Designing an antibody Fv against a Campylobacter coli WG repeat protein

How do you cover a surface where acidic side chains sit right beside exposed aromatic rings and a scattering of basic groups? Rings benefit from burial, while charges need polar partners to replace the water they lose. That is the problem posed by this site, formed by strands and loops of a WG repeat-containing protein from Campylobacter coli.

The target sequence, possibly a single domain of the protein, is: MARVELDGKIGFIDKSGEFAIKPEFDYVWDFREGLARVELDGKIGFIDKSGKIIAKPEFDDISYFSEGLAKVWLNGKIGFIDKSGKIIAKPEFDKV

The starting Fv is: VH: QITLKESGPTLVKPTQTLTLTCSFSGFSLNNDDIAVGWIRQPPGKALEWLALIDYQDYTRHTTSLKTRLTISKDTSKNQVVLTMTNMDPVDTATYYCARLTSHEGHTSHYFDIWGQGTTVTVSS VL: ELVLTQPPSVSAAPGQKVTISCSGSSSDFASYFVSWYQQLPGTAPKLLIYDNDKRPSGIPDRFSGSKSGTSATLGITGLQTGDEADYYCGTDKRFAREYVFGGGTELTVL

Predicted structure:
């Protein structure tokens, strides 16, 4: 896939020039372990390589995954999410 | 040990083009957590962010100076280069390069290591 | 666009506490992370606080940060004459990949 920008949004095209991921996001980070963090309207989520939204852009930030979990930040609180987008712990902790 | 050092002319004339080089060591521009940016500070004035560049050659420039600024890199030399056209006496400042980074893979970034700065005077 | 407003100056005696505010002009700032930088006279800026309230290694715990809504605060306790400096808040505008500094605050220790 090749990264492209259309009207200020980021997407990806395949070898035939068709969108593998439609240009819907303000930014898309590098894919790591088949997932990429995405930003839309100042919130962070993540997608898979097909462009499927696994976690909607609703968090202030998301860390890289470690041992199958990523930290999520919301309103200054920390929670945990797994690679399927399931909230393992709500964003309610001050420190982890 | 991570270091950055600015180099270039310390005196330029109005209308000339300024070219500054940031030489860094102890890290590489090799992932989306890291960028190098330029910040200036006129004498007795506040810090002003100018530009940044990341490992994929993604660049951003402060809007007010966008048409005058170019930022580029030479990965083989661990260098980032800032070019600023049409210099004016109001551009007299200390120019810093700094590493922009994040903690624990956060998408938010901050300047964690700064160069010592180089003072550029624009004088007619 | 986003402007970070700081008081131009603050002062306090040695051993006392001071706070320095940083107010963002747009509601988007509520979801951004703030960093604080110390600039001692004649030197380059130094990172003091990142991610609203985290200290890099080597920064003593008498320096603290907090953020609520569009307002961030740097707190300094046990003031020392060596703390006389300019202090800047800053934030990246993540979707735009831009950076914004506040106007700076001059701290005087009397």
């Amino acid at each position: 896939m090749a990264r492209v920008e259309l009207d200020g949004k980021i997407g990806f095209i395949d070898k035939s020039g068709e969108f593998a991921i439609k240009p819907e996001f303000d930014y898309v980070w590098d894919f790591r372990e088949g997932l990429a963090r995405v930003e839309l309207d100042g919130k962070i989520g993540f997608i898979d390589k097909s462009g499927k939204i696994i976690a909607k852009p609703e968090f202030d930030d998301i860390s890289y995954f470690s041992e199958g979990l990523a930290k999520v930040w919301l309103n200054g609180k920390i929670g945990f999410i797994d690679k399927s987008g399931k909230i393992i712990a709500k964003p309610e902790f001050d420190k982890v | 040990q991570i270091t950055l050092k600015e180099s270039g002319p310390t005196l330029v004339k109005p209308t000339q083009t300024l070219t500054l080089t940031c030489s860094f060591s102890g890290f590489s521009l090799n992932n989306d957590d890291i960028a190098v940016g330029w910040i200036r500070q006129p004498p007795g004035k506040a810090l002003e962010w100018l530009a940044l560049i990341d490992y994929q050659d993604y660049t951003r420039h402060t809007t007010s100076l966008k048409t005058r600024l170019t930022i580029s890199k030479d990965t083989s030399k661990n260098q980032v280069v800032l070019t600023m056209t049409n210099m004016d006496p109001v551009d007299t400042a200390t120019y810093y390069c700094a590493r922009l980074t994040s903690h624990e893979g956060h998408t938010s970034h901050y300047f964690d290591i700064w160069g010592q700065g180089t003072t550029v005077t624009v004088s007619s | 666009e986003l402007v970070l407003t700081q008081p131009p100056s603050v002062s306090a005696a040695p051993g006392q506490k001071v706070t320095i505010s940083c107010s963002g002009s747009s509601s988007d700032f509520a979801s951004y992370f703030v960093s604080w930088y110390q600039q001692l006279p004649g030197t380059a800026p130094k990172l003091l606080i990142y991610d609203n309230d985290k200290r890099p290694s080597g920064i003593p715990d008498r320096f603290s940060g907090s953020k609520s809504g569009t307002s961030a605060t740097l707190g300094i306790t046990g003031l020392q004459t060596g703390d006389e400096a300019d202090y800047y808040c800053g934030t990246d505008k993540r979707f735009a990949r831009e950076y914004v500094f506040g106007g700076g605050t001059e701290l005087t220790v009397l």

Numbering runs sequentially along each chain rather than by an antibody scheme. Binder residues are marked VH or VL, and unmarked residues belong to the target. All structures and binding outcomes here come from computation, and none has been measured. Each trial modifies the running best, initially the starting Fv, and mutations carry forward only where stated.

Trial 1 combines VH E104→L with VL R97→M and is predicted to be damaging. The CDR-H3 glutamate forms a salt bridge with K71, and the CDR-L3 arginine rests against Y27. Both give way to uncharged side chains, but the variant has no reliable modelled pose, so the cause stays open.

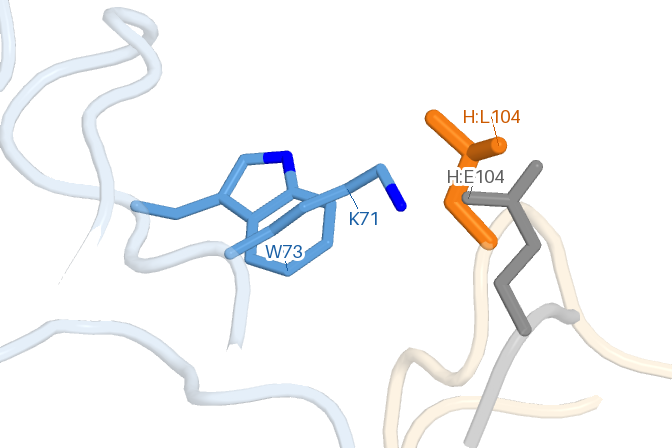
VH E104→L near K71 and W73, with the old side chain gray, the new one orange and target residues blue. The close-ups each come from a single predicted structure, whose polar contacts are dashed; a bond that most other predictions lack is treated as absent in the text.

In trial 2, VH D32→E with VH Y55→K is predicted to be tolerated, without a gain. The longer CDR-H1 acid keeps its salt bridge to R32 and adds one to R37. In CDR-H2, lysine turns a hydrogen bond to D30 into a salt bridge. The new ion pairs may only repay the cost of desolvating them.

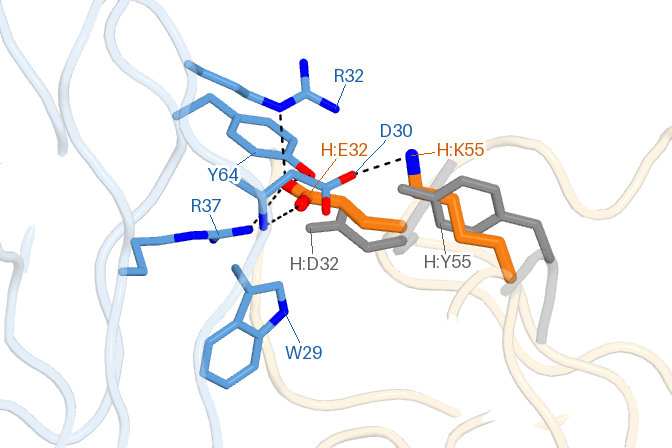
VH D32→E and VH Y55→K with W29, D30, R32, R37 and Y64.

Trial 3, VH D32→R with VH T107→Y, is expected to reduce affinity. The aspartate pairs with R32, while the CDR-H3 threonine nestles among W29, R37 and I44 and hydrogen-bonds to D61. The variant cannot be placed with confidence. Repulsion from R32 and crowding by the tyrosine are both plausible.

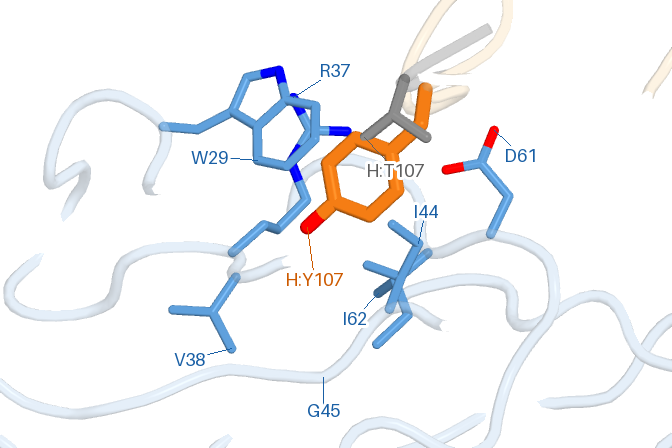
VH T107→Y laid onto the earlier design's pose, among W29, R37, I44 and D61.

Trial 4 makes VH Y58→F and VL R94→G, and predicted affinity is higher. The CDR-H2 tyrosine only grazes R3, whereas phenylalanine settles against I10 and Y27, nonpolar company that suits a ring without a hydroxyl. Glycine in CDR-L3 gives up hydrogen bonds to the G42 and D60 backbones, but VL F95 now meets Y27 and VL A96 meets D26, suggesting that the loop seats differently. Both mutations enter the running best.

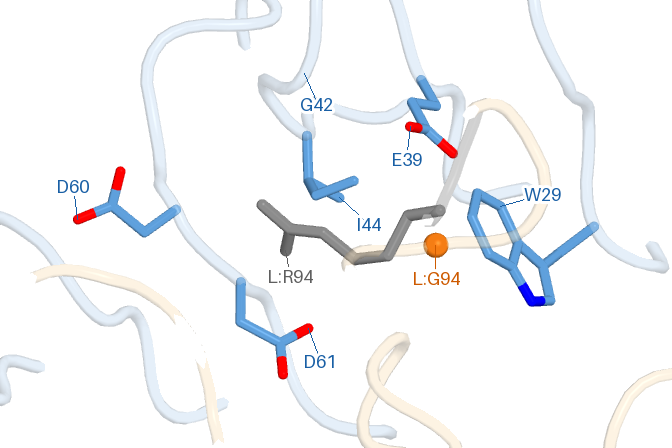
VL R94→G with W29, E39, G42, I44, D60 and D61.

For trial 5, VH F58→M, the predicted effect is strongly negative. No dependable pose emerges. A flexible thioether is probably a poor substitute for a flat ring against I10 and Y27, so hydrophobicity alone seems insufficient.

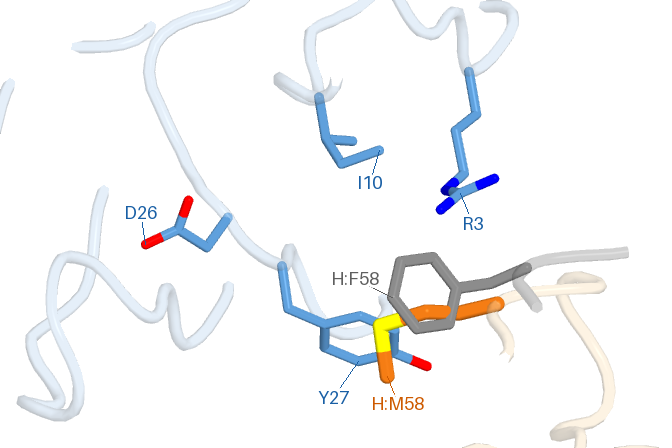
VH F58→M beside R3, I10, D26 and Y27.

Trial 6 pairs VH T107→N with VH S108→G and is predicted to be severely damaging. The threonine offers nonpolar contact to W29 and I44 plus hydrogen bonds to D61, which the serine merely brushes. Asparagine lacks the methyl group and glycine may loosen CDR-H3, but without a trustworthy pose these remain guesses.

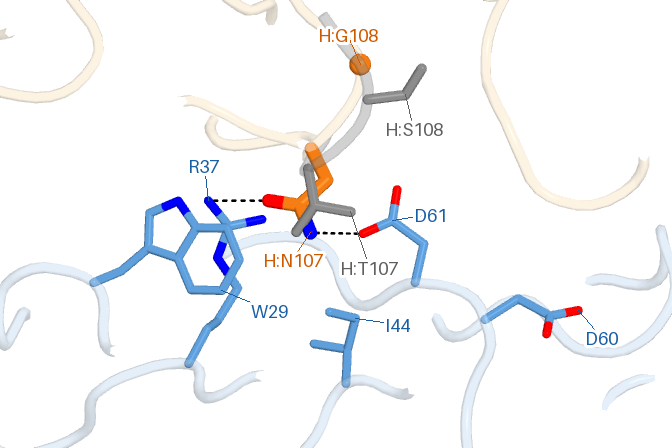
VH T107→N and VH S108→G with W29, R37, I44, D60 and D61.

Trial 7, the reversion VL G94→R, is expected to reduce affinity sharply. Glycine hardly reaches W29 and E39, while arginine bonds to the D60 backbone and forms a salt bridge with D61. However, VL A96 loses its contact with D26. This isolates glycine as a contributor to trial 4, and suggests that room for the loop matters more than the added bonds.

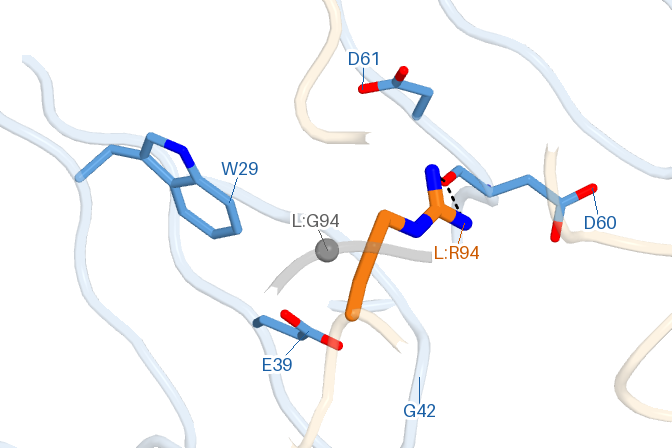
VL G94→R near W29, E39, G42, D60 and D61.

With VH G105→D in trial 8, predicted affinity is essentially unchanged. This CDR-H3 position trades a backbone hydrogen bond to R37 for a salt bridge with K71. Meanwhile VH T107 gains contact with R37 and VH D33 loses its hydrogen bond to Y64, so the changes may cancel.

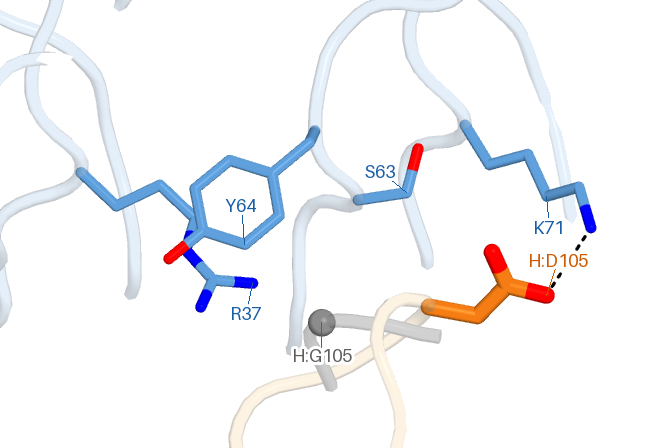
VH G105→D with R37, S63, Y64 and K71.

Trial 9 introduces VH Y55→W and VL S31→K, and predicted affinity is much lower. The tyrosine lies against D30 and hydrogen-bonds to it, and the CDR-L1 serine touches D60. Lysine beside an acid looks attractive, but either larger side chain might fail to fit. The modelled complex is too uncertain to say.

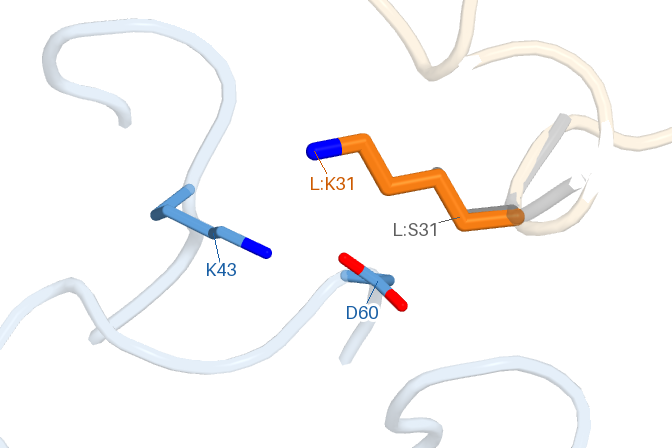
VL S31→K beside K43 and D60.

In trial 10, VH H106→F with VH T107→Y has a strongly negative predicted effect. The histidine leans on W73, next to the threonine that holds D61, and the variant finds no convincing pose. Tyrosine in place of VH T107 is shared with trial 3, which makes it a suspect, although neither trial tests it alone.

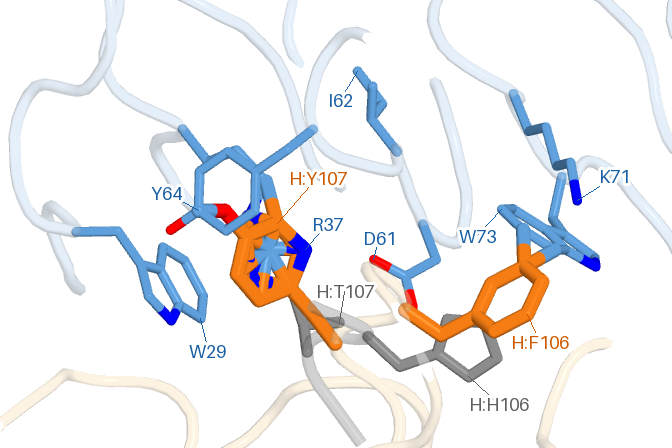
VH H106→F and VH T107→Y among W29, R37, D61, Y64 and W73.

Trial 11, VH D54→E, is expected to enhance affinity greatly. This CDR-H2 acid keeps its hydrogen bond to Y27 and, one methylene longer, also lies against that residue, while VH F58 slips off I10. The extra reach may help, or aspartate may simply hold its charge in an awkward place. The glutamate joins the running best.

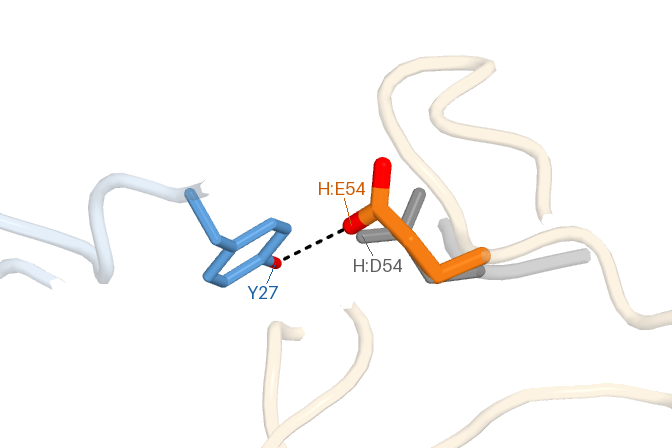
VH D54→E next to Y27.

Trial 12 brings VH S108→H and VL R97→S and is predicted to be advantageous. Where the CDR-H3 serine has no lasting contact, histidine hydrogen-bonds to D61 through both backbone and side chain, and VH H106 engages D61 too. In CDR-L3, arginine's contact with G42 gives way to a backbone hydrogen bond from serine to E39. Both target acids gain partners, a plausible source of the benefit, though the credit cannot be divided. Both mutations carry forward.

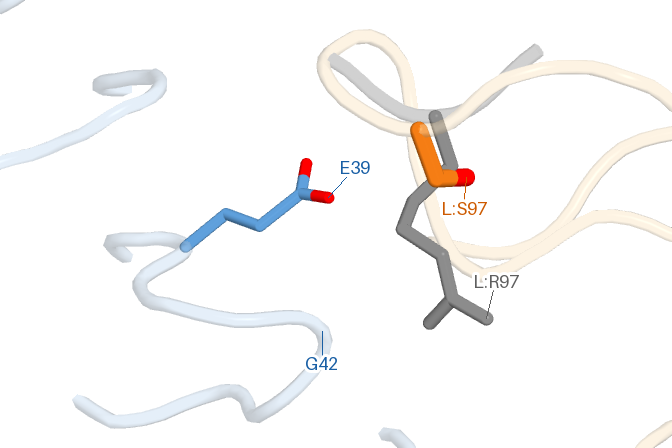
VL R97→S with E39 and G42.

Predicted affinity is far lower in trial 13, which combines VL G94→N and VL F95→A. Asparagine adds hydrogen bonds to E39 and the G42 backbone, and alanine still touches Y27 and W29, though with no ring to offer. Elsewhere, VH E54 loses its packing with Y27 and VH H108 its backbone bond to D61. Filling the glycine's space, shrinking the aromatic contact, or both could be responsible.

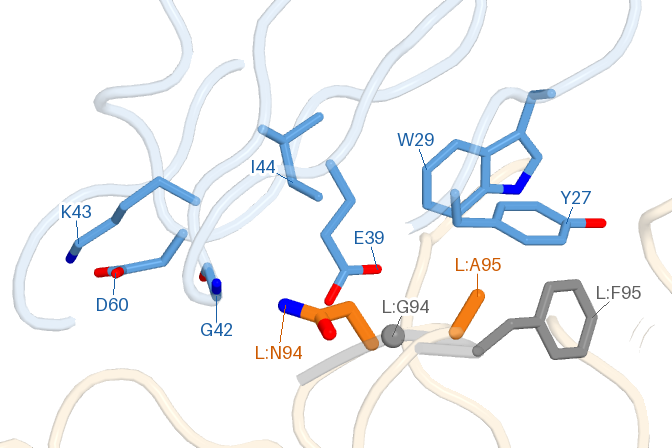
VL G94→N and VL F95→A with Y27, W29, E39, G42 and I44.

Trial 14, VH H108→D, is predicted to be highly damaging. The hydrogen bonds to D61 are replaced by a carboxylate close to that same acid, and VL S97 loses its bond to E39. Like-charge repulsion in place of hydrogen bonding is the likely explanation.

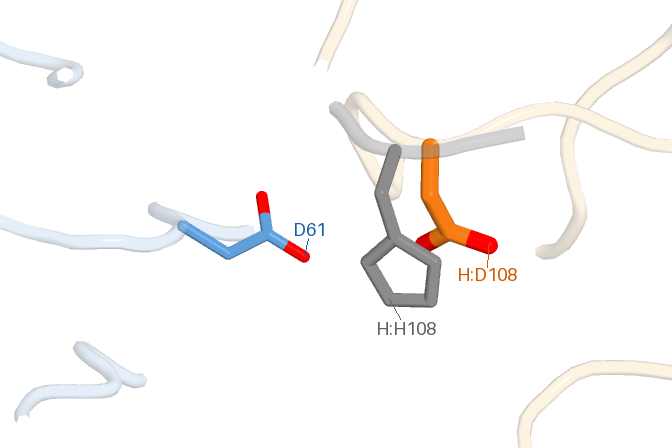
VH H108→D beside D61.

Trial 15 makes VH E54→T, and the predicted effect is neutral. Threonine scarcely reaches Y27, while VH Q56 gains a hydrogen bond to R3 that may compensate. Close contact with Y27 thus looks dispensable here, and the gain in trial 11 may owe more to removing aspartate than to adding glutamate.

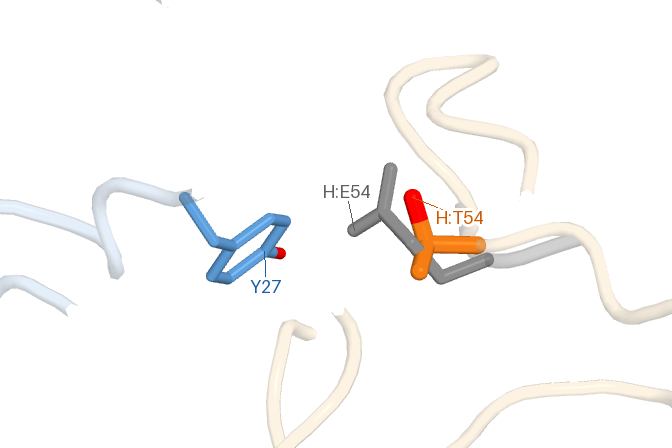
VH E54→T next to Y27.

The overall best is the design from trial 12, carrying VH D54→E, VH Y58→F, VH S108→H, VL R94→G and VL R97→S. Its interface is confidently modelled, and its predicted affinity is far higher than that of the starting Fv.

Its sequence is: VH: QITLKESGPTLVKPTQTLTLTCSFSGFSLNNDDIAVGWIRQPPGKALEWLALIEYQDFTRHTTSLKTRLTISKDTSKNQVVLTMTNMDPVDTATYYCARLTSHEGHTHHYFDIWGQGTTVTVSS VL: ELVLTQPPSVSAAPGQKVTISCSGSSSDFASYFVSWYQQLPGTAPKLLIYDNDKRPSGIPDRFSGSKSGTSATLGITGLQTGDEADYYCGTDKGFASEYVFGGGTELTVL

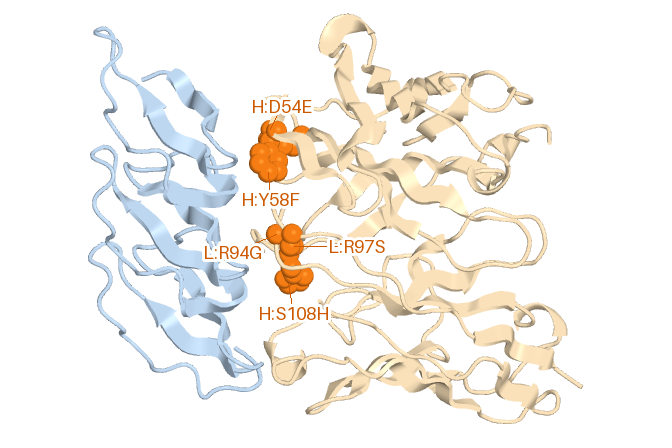
The whole final complex, with the target pale blue, the binder pale orange and side chains that differ from the start as orange spheres.

For this target, the predictions favor hydrogen-bond donors around the acids and rings against the aromatic patch. D61 is met by VH H106, VH T107 and VH H108, with the compact threonine also fitting against W29 and I44. E39 takes backbone bonds from CDR-L3, and D30 pairs with VH Y55 and VH Q56. VH F58 covers I10 and Y27, VL F95 covers Y27 and W29, and VL F33 meets W73, while VH D32 supplies an acid for R32.

The predictions also favor glycine at VL 94, and glutamate or threonine over aspartate at VH 54. They argue against an acid at VH 108, methionine at VH 58 and, on the evidence of paired mutations only, replacing VH T107. Extra salt bridges alone are a poor guide, since those added in trials 2, 7 and 8 come with no rise in predicted affinity.